# Substitutions in an antibody Fv against nuclear transport factor 2

The target is nuclear transport factor 2 from Bdelloidea.

Target sequence: MTDEQVKDVGKAFIQHYYQTFDTGSRESVAALYEPSVGRMDFNGAKTAVGVAEITERLRSYTFTTINHTVSTIDIQQTYDNGILIVVTGMLRADNDQPMQFTETFLLKGANNSWFVVNNFFRLVFHG

Starting Fv, numbered sequentially along each chain: VH: QITLKESGPTLVKPTQTLTLTCTFSGFSLWHILVIVSWIRQPPGKALEWLASILVDAETYYNPSLKSRLTVTKDTSKNQVVLTMTNMDPVDTATYYCARNRGLYFEYWGQGTLVTVSS VL: DIQMTQSPSSLSTSVGDRVTITCRASQDIGNYLAWYQQKPGKAPKLLIYDASSLQSGVASRFSGSGSGTDFTFTISSLQPEDVATYFCQQSKVMRWTFGQGTKLEIK

A model of the two together, with the target as the first chain:
Amino acid sequence: MTDEQVKDVGKAFIQHYYQTFDTGSRESVAALYEPSVGRMDFNGAKTAVGVAEITERLRSYTFTTINHTVSTIDIQQTYDNGILIVVTGMLRADNDQPMQFTETFLLKGANNSWFVVNNFFRLVFHG
Amino acid sequence: QITLKESGPTLVKPTQTLTLTCTFSGFSLWHILVIVSWIRQPPGKALEWLASILVDAETYYNPSLKSRLTVTKDTSKNQVVLTMTNMDPVDTATYYCARNRGLYFEYWGQGTLVTVSS
Amino acid sequence: DIQMTQSPSSLSTSVGDRVTITCRASQDIGNYLAWYQQKPGKAPKLLIYDASSLQSGVASRFSGSGSGTDFTFTISSLQPEDVATYFCQQSKVMRWTFGQGTKLEIK
């Protein structure tokens, strides 16, 4: 893929991921991960591995509304044909004040689809 | 209505371990943006941040006190528990639990005065 | 660690006067600063966040300004109910730290 094609895929994936997260079901978010080895880290908590664990983690959160506002997206192809994405933005949940976040995705292609194999999410408050 | 309330002993002897419980209502620790913090204020002195806990994340501790502090949670009871070991008279303070709004503390418990004396 | 230094340590003035309290950070904290009011025996009350944003339900006579290292808290016209201790808090860097306070009294 060209650098431009890689960036187009990454941006479209991020738009879809956050739309799914913000307006879809928790199960729909988990389905974006590789089912057996997809990894989700949330604020340094124990890694959730595979769709079943990721679904359970997402279901544990009690917010009723959530919104991701993307500030920056950085995208690179890896030399093993993955797509590495780093996002910064603002997260709003329910009536709370928004907080800054960063999130990292490693995507791998299979069967004409892209799946998350690695994810790191972290709220940004330094110290 | 969001409320927090501190409970535990008001008198502790030097070297003993202090255990304080923050019981809250009107919110759940499982909100993705909820941070609950412990803050103390010695009589007539500045507030001192002790620890902050996020659900499903690392607990953050004041580095100068980290070896003496443990914060745990019981999400089914809407409780956060502070444990502070090896209490000394200089630890006499009003202890607050608070929920943040963003990076600042909007919701506070009434506080509990803990006196450490022999 | 970021040291927060307030001045003055105490202030006595008249109803209707303009009150100014300053807070200085030992390093640049951008706008990550809050002001609190604390009355005796009570928990702190958040008045100003992000250096200059007024918290909901707080009277408009309270204001904040500044960025970087130098911050100012102002009461435009002092009222009897404003007798309290006022202090700042930085939230740029953990460990989050507080100023030592300014005790405000009425003559």

Every structure and every verdict on binding here comes from computation rather than measurement.

1. Heavy-chain L54F puts an aromatic ring in place of a CDR-H2 leucine that rests against target Phe125. The substitution is predicted to hurt binding badly, so leucine stays. The mutant cannot be placed reliably on the target, but one plausible explanation is that the larger, flatter side chain does not fit.

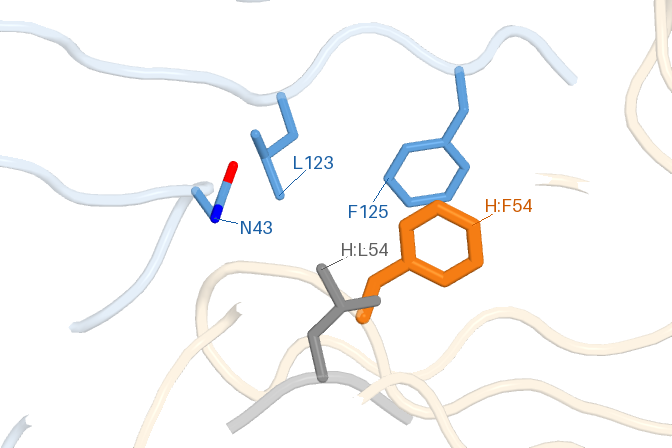
Heavy-chain L54F laid onto the earlier design's pose, with the old side chain gray, the new one orange, and target Asn43, Leu123 and Phe125 blue. Only one of the repeated predictions is pictured each time, with dashes for its possible hydrogen bonds; a bond that most other predictions lack is treated as absent in the text.

2. Heavy-chain D56Y replaces a CDR-H2 aspartate that touches target Ala45, forms a salt bridge with Arg57 and hydrogen-bonds to Tyr61. With it, the binder is expected to hold the target less avidly, and aspartate is kept. The new contacts are uncertain; lost charge and added bulk could both contribute.

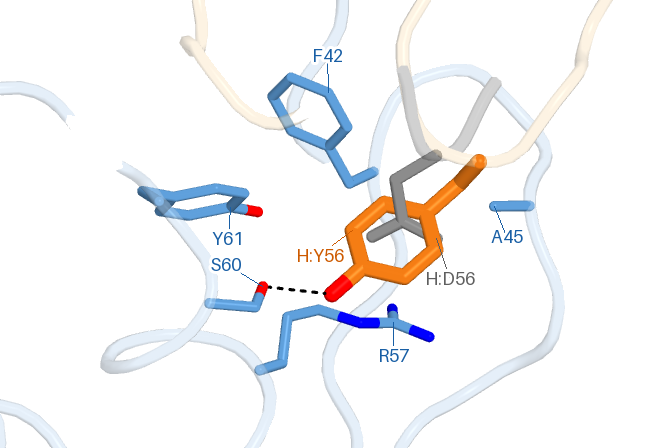
Heavy-chain D56Y with target Phe42, Ala45, Arg57, Ser60 and Tyr61.

3. Light-chain W96L shrinks a CDR-L3 tryptophan that packs against target Phe125. Against the best design so far, this mutant loses on predicted binding and is dropped. No dependable pose emerges, though leucine probably cannot replace the broad surface that an indole offers a neighboring ring.

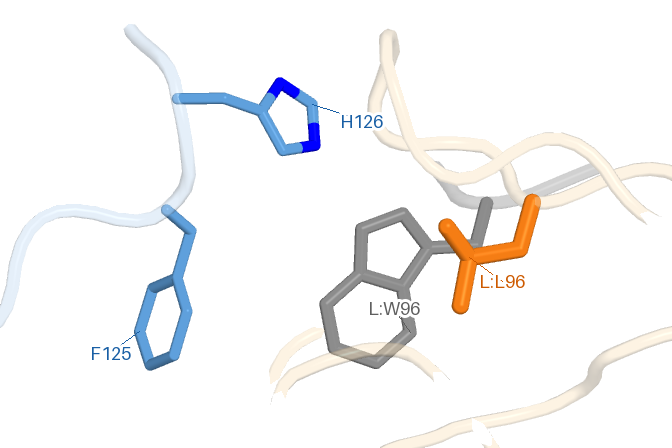
Light-chain W96L with target Phe125 and His126.

4. Heavy-chain R101S shortens a CDR-H3 arginine that only grazes target Gln97. The mutant's modelled grip is far tighter than before, and it becomes the best design so far. Serine hydrogen-bonds to the backbone of target Gln97. A short side chain likely suits this spot because it reaches its partner without the cost of confining a long, flexible, charged group.

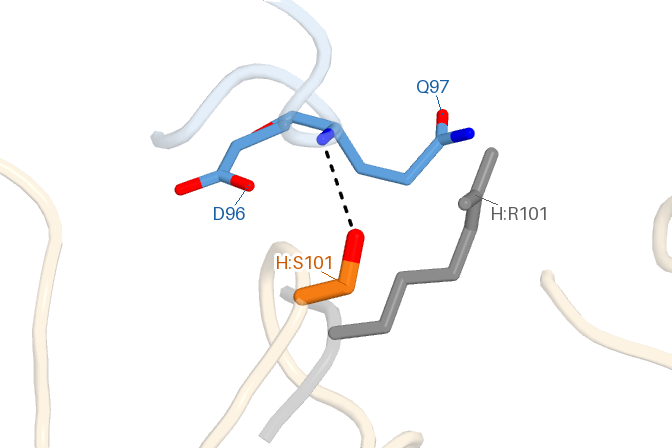
Heavy-chain R101S with target Asp96 and Gln97.

5. Light-chain K92F swaps a CDR-L3 lysine, in faint contact with target His126, for phenylalanine. Predicted binding is about level with the best design so far, which keeps its lysine. The ring merely brushes target Gly127, so it seems to find little surface to bury.

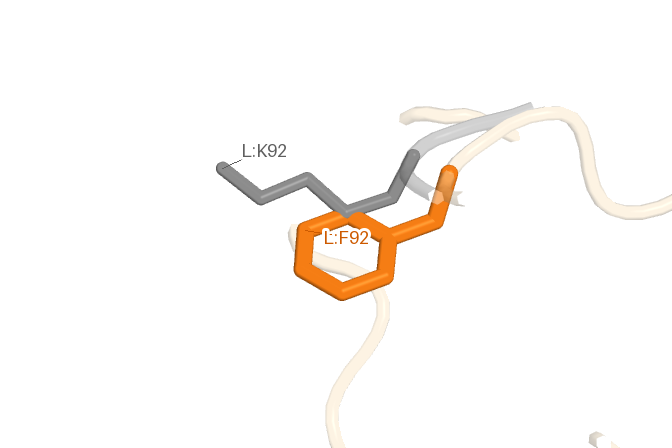
Light-chain K92F, with no target residue close enough to draw.

6. Heavy-chain V34L enlarges a CDR-H1 valine that has no steady contact with the target. The binder appears in the prediction to bind more tightly, so V34L is carried forward with R101S. Leucine makes no lasting contact either, but others shift. Heavy-chain Ile32 gains a backbone hydrogen bond with target Thr62, while heavy-chain Val55 and Leu103 settle against target Tyr61 and Met99, respectively. Heavy-chain His31 loses its packing with target Phe63 and Ala93, as does heavy-chain Ala57 with target Asn43. The benefit is probably indirect, through the way the loops sit.

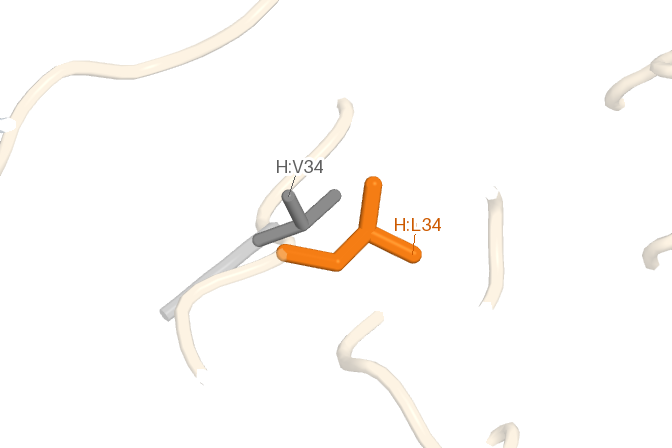
Heavy-chain V34L, with no target residue near enough to show.

7. Light-chain K92F returns in the updated design, where the lysine lies against target Gly127 and shares a backbone hydrogen bond with it. The substitution neither helps nor hurts computed binding appreciably and is not kept. Phenylalanine preserves the same contacts, a reminder that a bond between backbones needs no particular side chain.

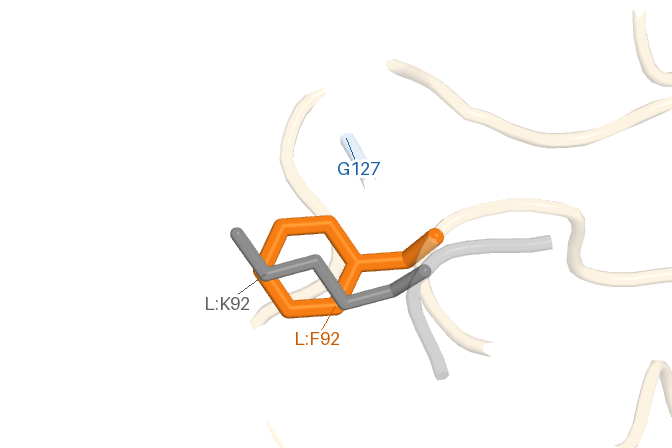
Light-chain K92F with target Gly127.

8. Heavy-chain V55L lengthens a CDR-H2 valine nestled against target Phe42 and Tyr61. With it, the binder is predicted to bind far less avidly, so valine remains. Leucine still meets target Tyr61 but loses Phe42, and heavy-chain Asp56 stops packing against target Tyr61. Valine and leucine are both hydrophobic, which points to length and branching as the problem.

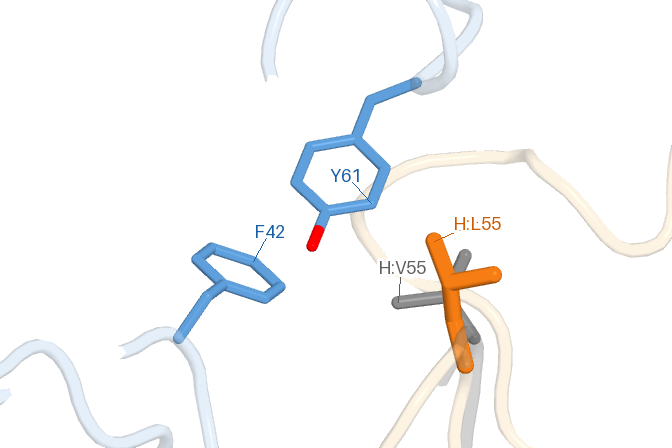
Heavy-chain V55L with target Phe42 and Tyr61.

9. Heavy-chain A57G removes the methyl group from a CDR-H2 alanine that now has no consistent target contact. Against the best design so far, it likely ties on predicted binding, and alanine stays. Glycine makes no steady contact either, suggesting that the methyl contributes little.

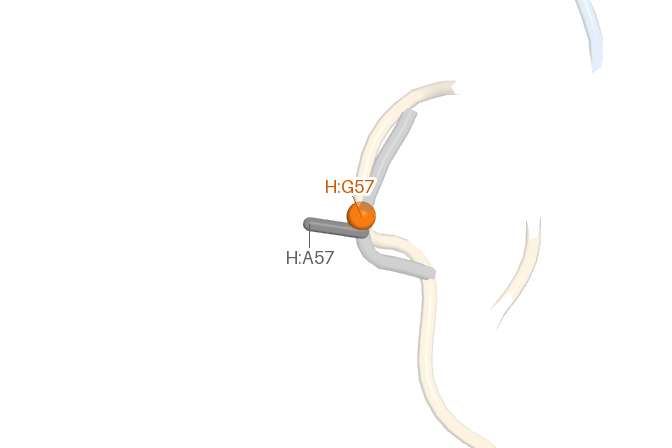
Heavy-chain A57G, with no target residue within drawing range.

10. Heavy-chain I32D places a carboxylate in CDR-H1, where isoleucine packs among target Phe21, Phe42, Tyr61, Phe63 and Ile66 and bonds to the Thr62 backbone. The mutant's computed grip is far looser, and it is discarded. Its pose is unresolved, but the chemistry suggests a cause: aspartate would have to shed water to enter a largely hydrophobic pocket, with little in return.

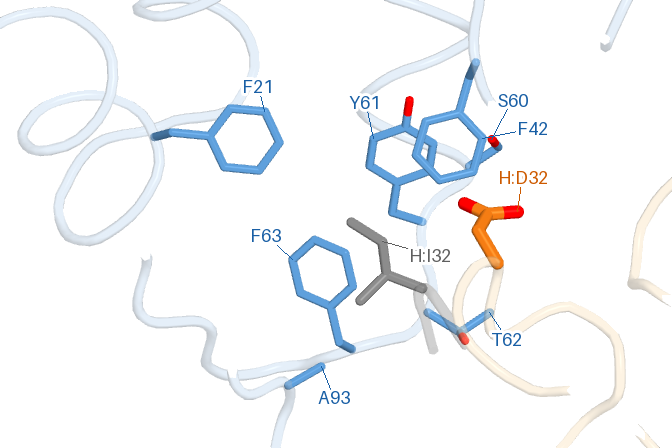
Heavy-chain I32D with target residues including Phe21, Phe42, Tyr61, Thr62 and Phe63.

11. Heavy-chain H31F changes the neighboring histidine, which hydrogen-bonds to target Asp94 and, through its backbone, to target Thr62. Predicted binding is much weaker than for the best design so far, so histidine is retained. The model offers no trustworthy pose. Phenylalanine supplies a ring but no side-chain hydrogen-bond donor, so losing the link to target Asp94 is a likely cause.

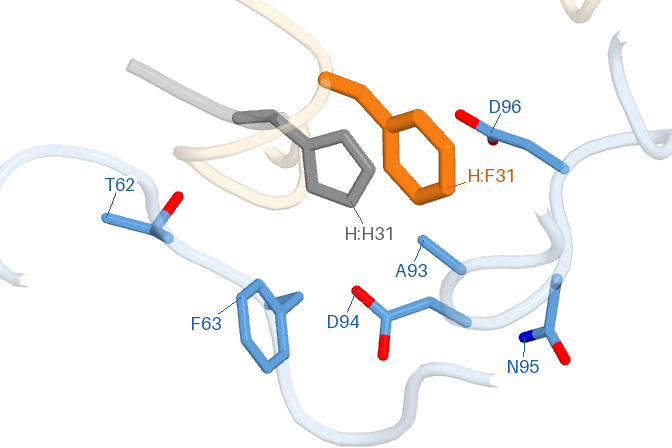
Heavy-chain H31F laid onto the earlier design's pose, with target residues including Thr62, Phe63, Ala93 and Asp94.

12. Heavy-chain E58S replaces a CDR-H2 glutamate that forms a salt bridge with target Arg122. The modelled binder appears to bind about as tightly, and glutamate stays. Serine hydrogen-bonds to the backbone of target Asn43, while heavy-chain Asp56 transfers its packing and hydrogen bonding from target Tyr61 to Asn43. The new contacts may simply offset those lost.

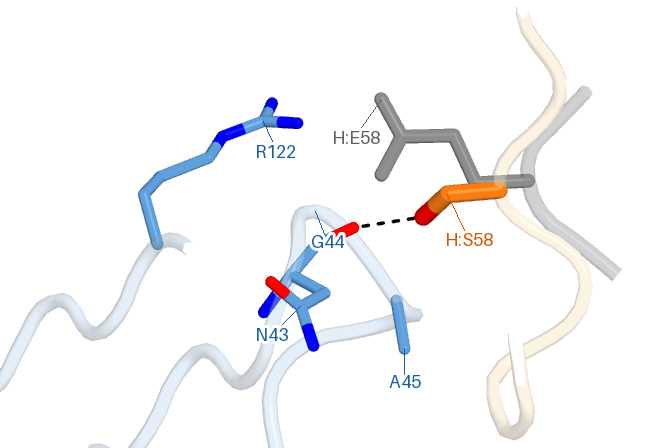
Heavy-chain E58S with target Asn43, Gly44, Ala45 and Arg122.

13. Heavy-chain V55F introduces a ring where valine meets target Phe42 and Tyr61. It hurts predicted binding severely and is rejected. Phenylalanine keeps those partners, and heavy-chain Ser28 gains contact with target Thr62. However, heavy-chain Ile32 loses its backbone bond to target Thr62, and heavy-chain Asp56 lets go of target Tyr61. Together with V55L, this suggests that extra bulk here disturbs the surrounding fit even when the position's own contacts survive.

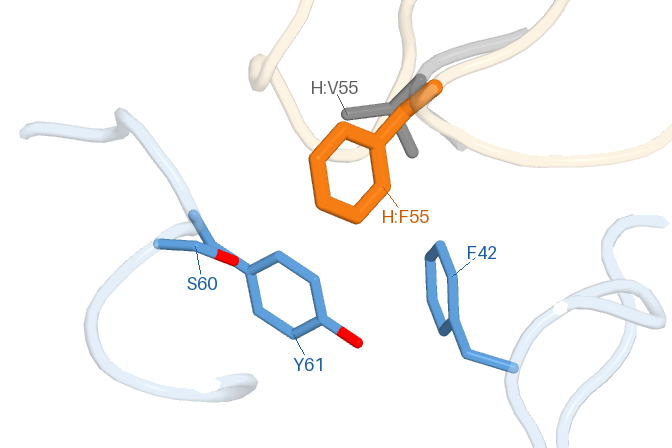
Heavy-chain V55F with target Phe42, Ser60 and Tyr61.

14. Light-chain K92H replaces the lysine that touches target Gly127 and bonds to its backbone. With histidine, the binder is expected to bind much as before, so nothing is carried forward. Histidine only skims target His126 and Gly127, and the backbone bond is gone. As with K92F, the position seems to matter little.

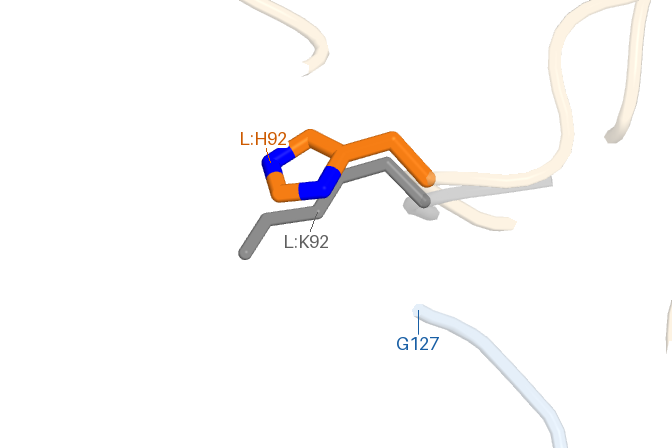
Light-chain K92H with target Gly127.

15. Heavy-chain E58D keeps the negative charge but shortens the side chain paired with target Arg122. It roughly ties the best design so far on computed binding and is not adopted. Aspartate loses the salt bridge and scarcely reaches target Asn43, against which heavy-chain Ala57 now packs. Taken with E58S, this implies that the salt bridge is dispensable.

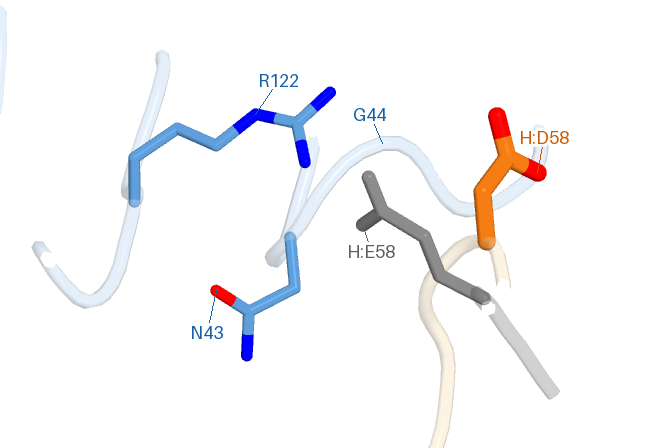
Heavy-chain E58D with target Asn43, Gly44 and Arg122.

16. Heavy-chain H31S puts a small polar residue in place of the histidine bonded to target Thr62 and Asp94. The mutant's predicted grip is much looser, so histidine stays. Serine keeps the backbone bond to target Thr62 but makes none to Asp94. Heavy-chain Ile32 loses its bond to target Thr62, and heavy-chain Val55 and Asp56 part from target Tyr61 and Ala45, respectively, although heavy-chain Ala57 gains target Asn43. Since phenylalanine also fares poorly, the site probably needs both reach and a hydrogen-bond donor.

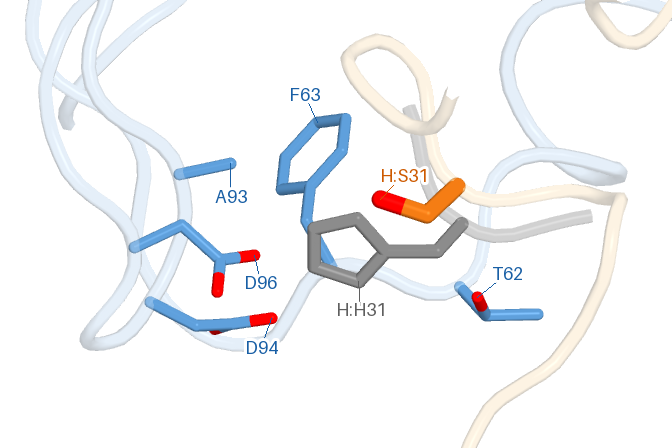
Heavy-chain H31S with target Thr62, Phe63, Ala93, Asp94 and Asp96.

17. Light-chain R95P exchanges a CDR-L3 arginine with no stable target contact for proline. Predicted binding is tighter than for the best design so far, and the substitution is kept. Proline has no steady target contact either, so contacts do not explain the gain. It may stiffen the loop between light-chain Met94 and Trp96, which both meet target Phe125.

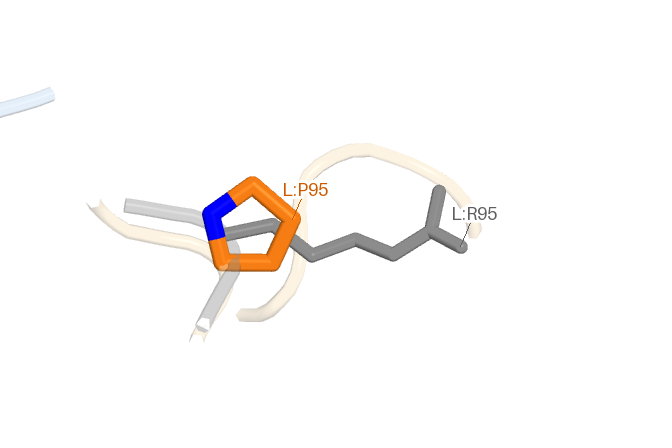
Light-chain R95P, with no target residue close enough to appear.

The best design overall combines heavy-chain R101S and V34L with light-chain R95P, and is predicted to bind far better than the starting Fv, with a confidently modelled interface.

Final sequence: VH: QITLKESGPTLVKPTQTLTLTCTFSGFSLWHILLIVSWIRQPPGKALEWLASILVDAETYYNPSLKSRLTVTKDTSKNQVVLTMTNMDPVDTATYYCARNSGLYFEYWGQGTLVTVSS VL: DIQMTQSPSSLSTSVGDRVTITCRASQDIGNYLAWYQQKPGKAPKLLIYDASSLQSGVASRFSGSGSGTDFTFTISSLQPEDVATYFCQQSKVMPWTFGQGTKLEIK

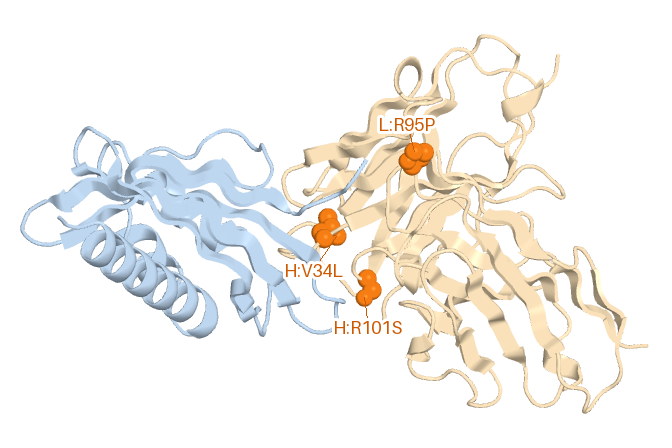
The whole final complex, with the target pale blue, the binder pale orange, and side chains that differ from the start as orange spheres.

The predictions favor an interface built around CDR-H1. Heavy-chain Ile32 supplies a hydrophobic side chain to the target's aromatic pocket, and heavy-chain His31 reaches target Asp94 with a hydrogen bond. Heavy-chain Leu33, never varied here, lies against a patch that includes target Leu91, Met99 and Leu123. Another hydrophobic cluster surrounds target Phe125, where leucine is preferred to phenylalanine at heavy-chain 54 and tryptophan to leucine at light-chain 96.

Around these anchors, the predictions favor compact valine at heavy-chain 55, aspartate over tyrosine at heavy-chain 56, and a small hydrogen-bonding serine at heavy-chain 101. Heavy-chain Leu34 and light-chain Pro95 help without steadily touching the target, while heavy-chain 57 and 58 and light-chain 92 tolerate the substitutions tried. The changes to avoid are a negative charge at heavy-chain 32, extra bulk at heavy-chain 54 or 55, and a side chain at heavy-chain 31 that cannot bond to target Asp94.